# Side-chain requirements for a minibinder against a Sphingobacterium WG repeat-containing protein

The site on this WG repeat-containing protein from Sphingobacterium mixes nonpolar side chains with acidic and polar ones, spread mostly across loops and short strands. A binder has to cover the nonpolar groups without cutting the polar ones off from water or another hydrogen-bond partner.

Target sequence: MGILDDNFHIICQPEYDHIGPFYDGRAWVIKGQKGGFVNSAFRLVIPIEYDCVEAYALGFTRVEKDGEAFYIDVHGKRIQPSDTEIAERRNAIERRNTGFFEFSS

Starting sequence of the 88-residue minibinder: MPFYILMPLKYLKPIAKRLDEETGYKVEIIQLSEKLFLLKFTDKNGNIVYVPGTLNDIDGELKILFTVRDEEVFEVIVRVLKKFAKEQ

In silico complex, binder last:
Amino acid sequence: MGILDDNFHIICQPEYDHIGPFYDGRAWVIKGQKGGFVNSAFRLVIPIEYDCVEAYALGFTRVEKDGEAFYIDVHGKRIQPSDTEIAERRNAIERRNTGFFEFSS
Amino acid sequence: MPFYILMPLKYLKPIAKRLDEETGYKVEIIQLSEKLFLLKFTDKNGNIVYVPGTLNDIDGELKILFTVRDEEVFEVIVRVLKKFAKEQ
């Protein structure tokens, strides 16, 4: 197990089957059939209790638990976004899929 | 179950160079797409391990999330990262 400075974060013991991309400081994680979210230091900040998880956008995400879909903020607090906020989130996600990140090749 | 490393993109080339120089592996960076990278580790016998990485924007800084399934390769990466971090 190694501890690195603020710019390097590692998980010395494997804990998660999958980690998604980081948005809004959160990446979804899968362990078994459940999901939760880690921060960029790989600390679990939203418990692994959800049946479905997806990437954050505009400060919130959609999750499913026990057949119910709802939204949570970056702290895992259940929220009720407006229809406008939901549409804006959808548009932001779609821009990720069609956008271009600058790279040094 | 894999190990994970999150590191700034700006250190990718110097870290890969250090790995190539110090570990007995030949180490190459391969960019497969805008967001997908591989580190290719070749040992002295010609055996190859690939370490995939995805590009992430975290608070305006580009970082690569590497997924490392090979324990020996993980250990040599961590060793070099520790040395590199002490020198900064």

All structures here are computed, and every effect described reflects a prediction of interface quality rather than a measurement. Each mutant is compared with the parent sequence, meaning the best design up to that point. Mutations always refer to the binder.

In the starting model, the binder's first strand pairs with the target backbone at H9 and I11. Its fourth and fifth strands lie against target F22, and its second helix covers target F8 and I10.

## The N-terminal loop and the flanks of the strand pair

The first mutant combines M1Q with L65I, and predicted binding is greatly reduced. In the parent sequence, binder M1 rests against target P14, E15 and Y16, while L65, on the fifth strand, meets target I19, F22 and F42. The mutant yields no reliable complex. A more polar terminus or isoleucine's branch near the backbone could each disturb packing, but their effects cannot be separated.

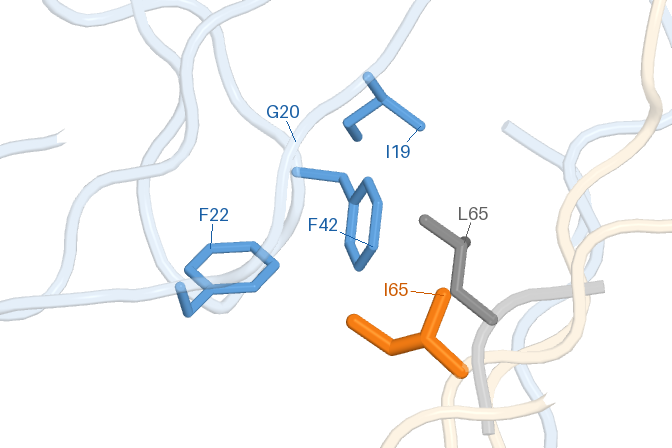
The L65I site near target I19, F22 and F42, with the old side chain in gray, the new one in orange and target residues in blue. The close-ups each come from a single predicted structure, whose polar contacts are dashed; the discussion ignores those that don't recur across predictions.

Predicted binding is reduced when M1Q accompanies E34Q and L55P. Besides altering the terminus, this mutant neutralizes a loop glutamate that touches target F100 and puts proline in the fourth strand, where L55 has no consistent target contact. The binder cannot be placed with confidence. Proline lacks a backbone NH and may disrupt the sheet, although any of the mutations could contribute.

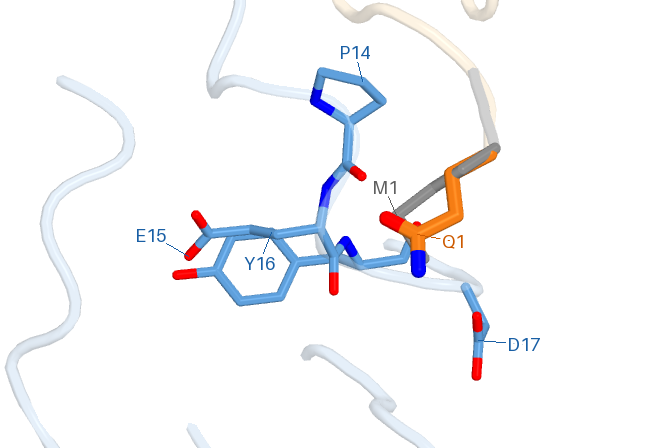
M1Q beside target P14, E15, Y16 and D17.

L81M leaves predicted binding essentially unchanged. On the second helix, leucine touches target L4 and F8, whereas methionine keeps only F8. Elsewhere, binder I15 gains contact with target F8, and binder E34 loses target F100. A flexible nonpolar side chain appears to be an adequate substitute, and the starting design remains the parent sequence.

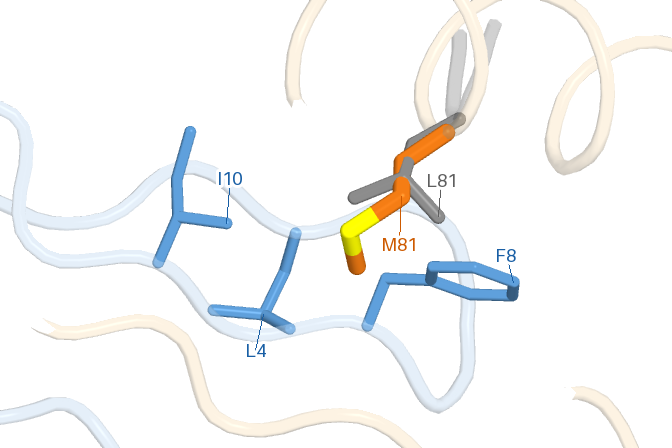
L81M with target L4, F8 and I10.

## The first strand and the surface around target F22

With P8E, predicted binding is sharply reduced. Binder P8 ends the first strand and sits against target N7 and F8, and the glutamate mutant has no dependable bound position. The likely costs are the loss of a ring that restrains the backbone and the arrival of a charge beside an aromatic side chain.

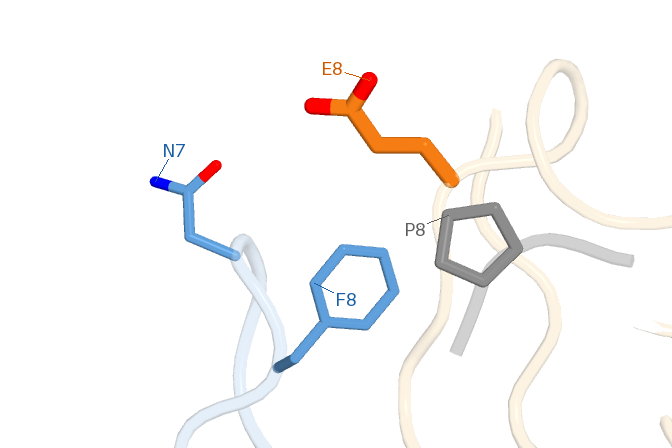
P8E next to target N7 and F8.

The combination of M1S, Y4F and Y11E improves predicted binding. S1 keeps target P14, gives up E15 and Y16, and hydrogen-bonds to D17. On the first strand, F4 retains target I19 and F42 and adds H18, but loses tyrosine's packing and backbone hydrogen bond with I11. E11, on the first helix, still touches target F8. Removing the hydroxyl at position 4 may suit its largely nonpolar surroundings, though no single mutation can be credited. This mutant becomes the parent sequence.

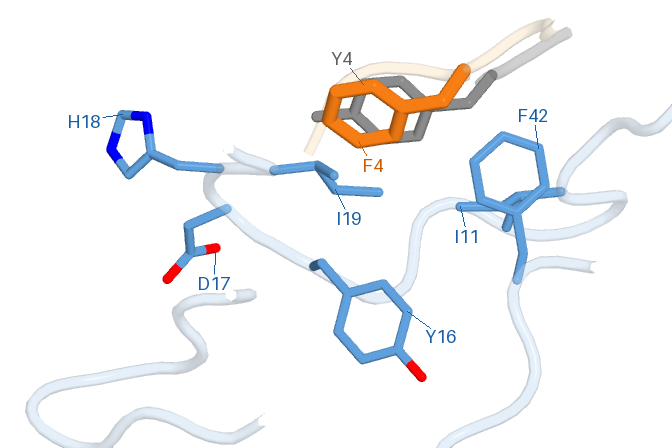
Y4F among target I11, H18, I19 and F42.

N56S greatly reduces predicted binding. From the fourth strand, asparagine both lies against target F22 and hydrogen-bonds to its backbone. No credible complex emerges with serine, which can also form hydrogen bonds but is probably too short to do both jobs.

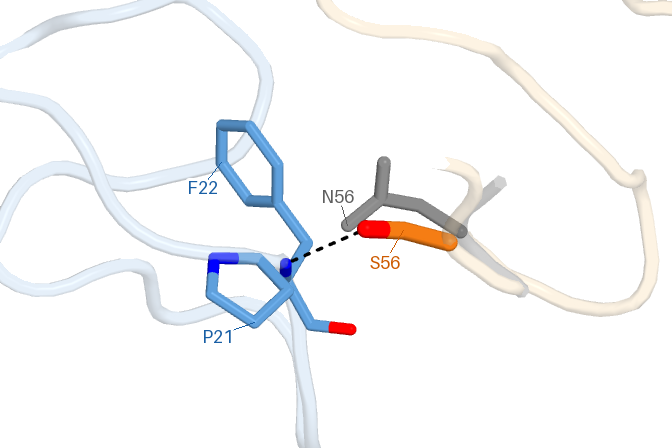
N56S beside target P21 and F22.

A large reduction in predicted binding follows from F3Y with L6I. Both residues belong to the first strand, F3 touching target P14 and L6 reaching target F22, S40 and F42. The mutant's placement is uncertain. An added hydroxyl or a shifted branch point might spoil a close fit, and the result does not distinguish between them.

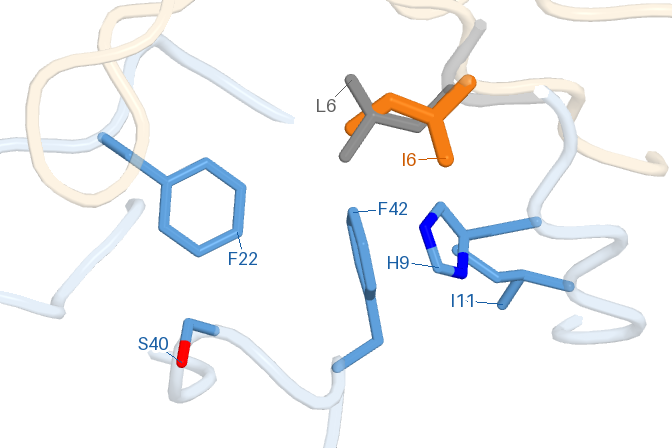
L6I with target H9, I11, F22, S40 and F42.

For I5R, predicted binding is strongly reduced. Binder I5 lies against target I10, a nonpolar pairing in the middle of the first strand. The arginine mutant has no reliable docked arrangement, plausibly because a long, charged side chain is costly to bury there.

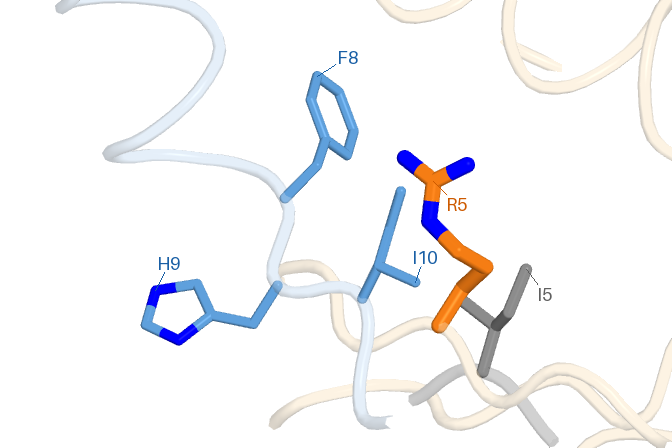
I5R near target F8, H9 and I10.

Pairing F4Y with L81Q also leaves predicted binding greatly reduced. Polar groups enter where binder F4 meets target H18, I19 and F42 and where L81 meets target F8, and the model no longer settles on a complex. The starting design accommodates Y4, which casts some suspicion on glutamine, but that is a different background and neither mutation is isolated.

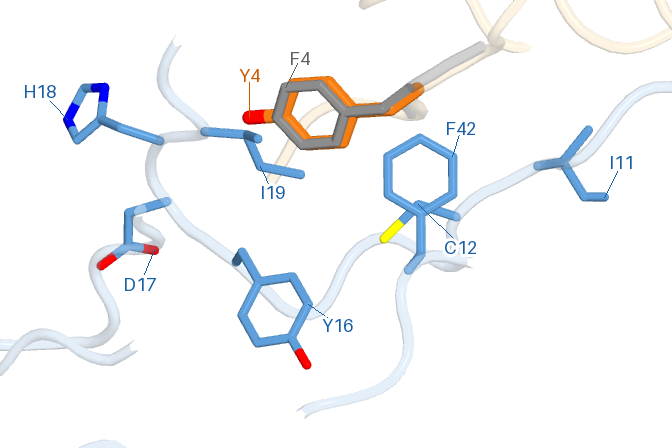
F4Y among target Y16, H18, I19 and F42.

## The N-terminus and the second helix

Predicted binding is improved by the reversion S1M. Methionine gives up the hydrogen bond to target D17, keeps P14 and recovers E15 and Y16. Broader coverage of this loop seems to be worth more than one polar contact. By inference, the earlier gain owes more to Y4F or Y11E than to serine. M1 is carried forward, so the parent sequence now differs from the start by those two mutations.

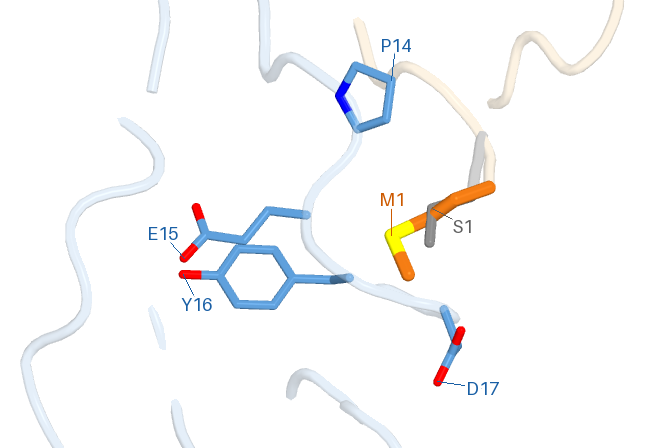
S1M alongside target P14, E15, Y16 and D17.

On this background, L81I reduces predicted binding. Position 81 now faces target H9, which both leucine and isoleucine touch, so the contacts do not explain the difference. Isoleucine is generally less favorable in a helix, which could be a small cost here.

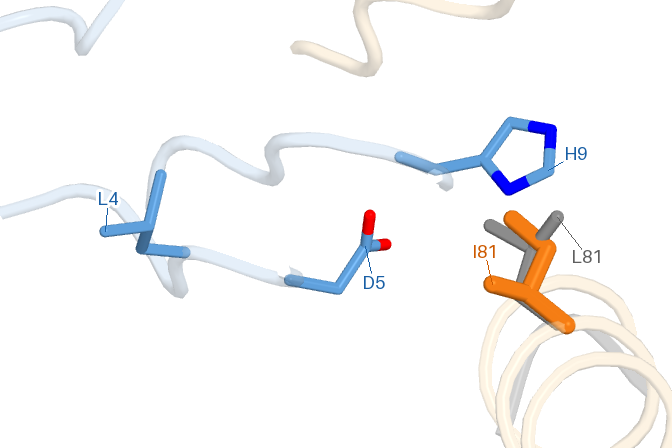
L81I with target L4, D5 and H9.

## The target's C-terminal tail

Q31I reduces predicted binding. Binder Q31, on the second strand, only grazes target F101, E102 and F103, and isoleucine makes no persistent contact. Glutamine's reach and polarity may better suit this edge, although such faint contacts are a weak explanation.

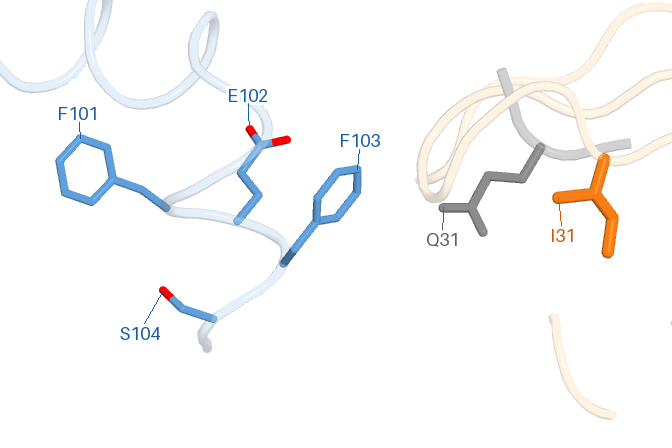
Q31I near target F101, E102, F103 and S104.

With K13N, predicted binding is about the same. The lysine, on the first helix, touches target F103 and S105 and hydrogen-bonds to the backbone of S104. Asparagine keeps none of these, suggesting that they contribute little, perhaps because the tail is mobile. The parent sequence keeps K13.

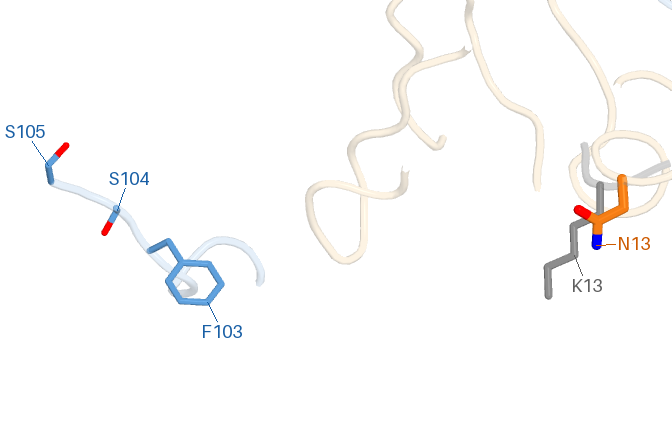
K13N beside target F103, S104 and S105.

## The patch formed by target I19, F22 and F42

L65W severely reduces predicted binding. Leucine fits against all three of these target side chains, whereas the tryptophan mutant cannot be positioned reliably. The indole is probably too bulky. Together with the earlier mutant containing L65I, this suggests that shape matters here as well as hydrophobicity.

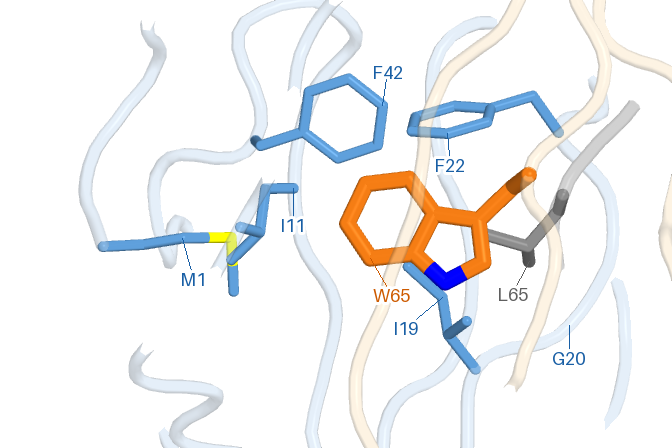
L65W against target I19, F22 and F42.

## The helices and the N-terminal loop

A85E improves predicted binding. Near the end of the second helix, alanine only brushes target F8. Glutamate lies against that residue and hydrogen-bonds to the backbone of target H9. Its methylene groups probably supply the packing, while its carboxylate reaches a partner unavailable to alanine. E85 joins the parent sequence.

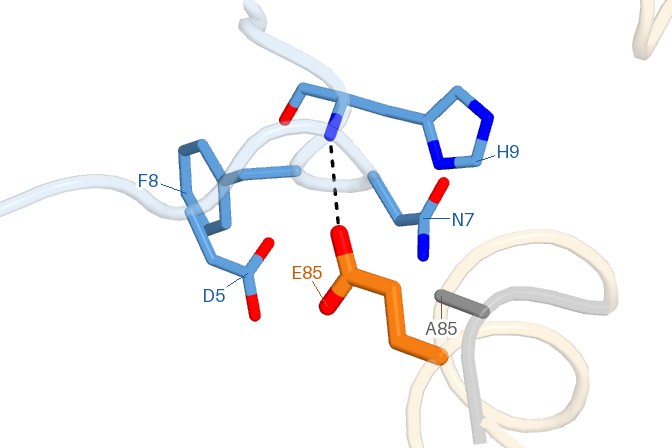
A85E with target N7, F8 and H9.

When M1S is combined with F84L, predicted binding is reduced. Serine again trades target E15 and Y16 for a hydrogen bond to D17. On the second helix, position 84 exchanges a marginal contact with target H9 for equally marginal ones with L4 and F8. The result fits the earlier preference for methionine, but F84L may share the cost.

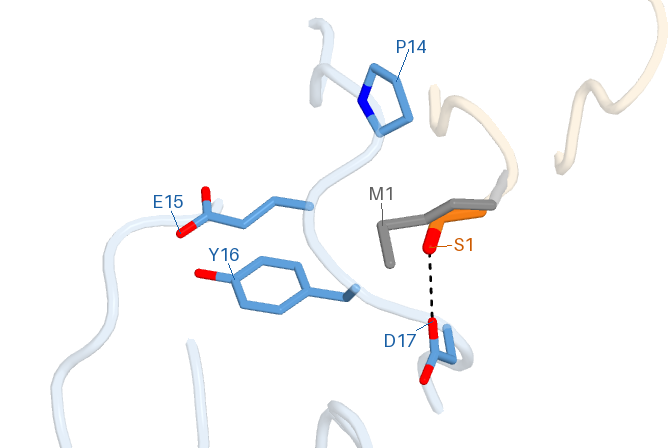
M1S next to target P14, E15, Y16 and D17.

Together, E11Y and L81I improve predicted binding. Binder position 11 exchanges a hydrogen bond to target H9 for packing against F8, and I81 touches both F8 and H9. Binder K82, F84 and E85 gain contacts with target H9, F8 and N7, respectively, while binder M7 and I15 lose H9. The helices thus appear to regroup around this loop. Because L81I alone is unfavorable in an earlier background, its value may depend on Y11 or E85, or tyrosine may outweigh its cost. Both mutations are carried forward.

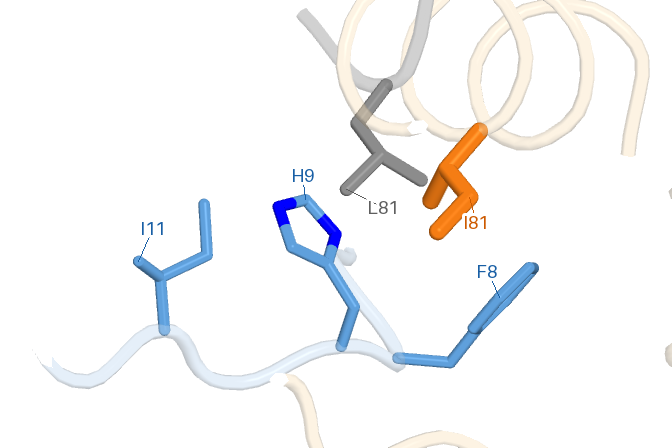
L81I with target F8, H9 and I11.

M1S on its own greatly reduces predicted binding. Serine makes its hydrogen bond to target D17 and keeps P14, but loses E15 and Y16. Further away, binder F3 loses target Q13, K82 loses H9, and F84 loses F8. These changes suggest that methionine helps seat the binder well beyond its own contacts.

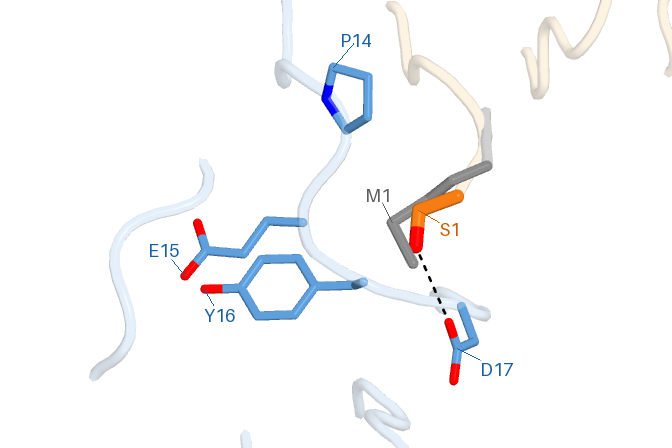
M1S at the target segment from P14 to D17.

## The assembled interface

The best design carries Y4F, L81I and A85E relative to the start, with M1 and Y11 restored. Its predicted binding is greatly improved over the starting design, and its interface is modelled with confidence. The strand pairing has shifted by one residue: binder positions 4 and 6 now form backbone hydrogen bonds with target C12 and I10, in place of I11 and H9.

Final sequence: MPFFILMPLKYLKPIAKRLDEETGYKVEIIQLSEKLFLLKFTDKNGNIVYVPGTLNDIDGELKILFTVRDEEVFEVIVRVIKKFEKEQ

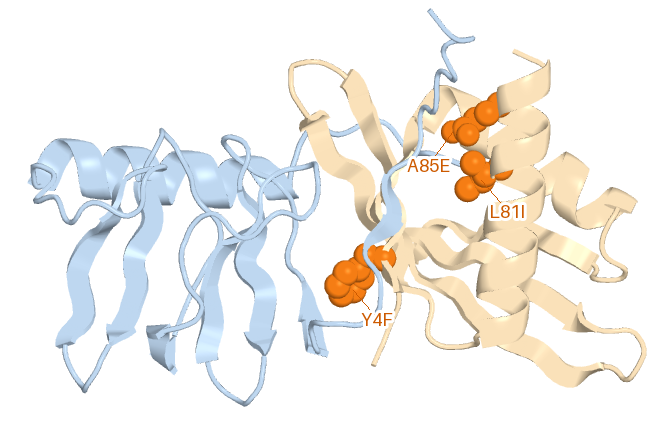
The whole final complex, with the target in pale blue, the binder in pale orange and side chains that differ from the start as orange spheres.

## What the target asks of a binder

The predictions favor a first strand paired with the target backbone and flanked by closely fitting nonpolar side chains. Binder F4, L6 and L65 cover the patch around target I19, F22 and F42, although only L65 is varied on its own. Single mutations also support methionine at position 1 against target P14 to Y16, isoleucine at 5, proline at 8, and asparagine at 56 to reach the backbone of target F22.

Around target F8 and H9, the favored arrangement is Y11 with a nonpolar residue at 81 and glutamate at 85, which offers both packing and hydrogen bonds. At the target's tail, glutamine is preferred to isoleucine at binder position 31, while the contacts of K13 appear dispensable.

The predictions argue against arginine at 5, glutamate at 8, tryptophan at 65 and serine at 1 or 56. They also caution against assuming that a new hydrogen bond repays lost packing, or that a mutation behaves alike in every background.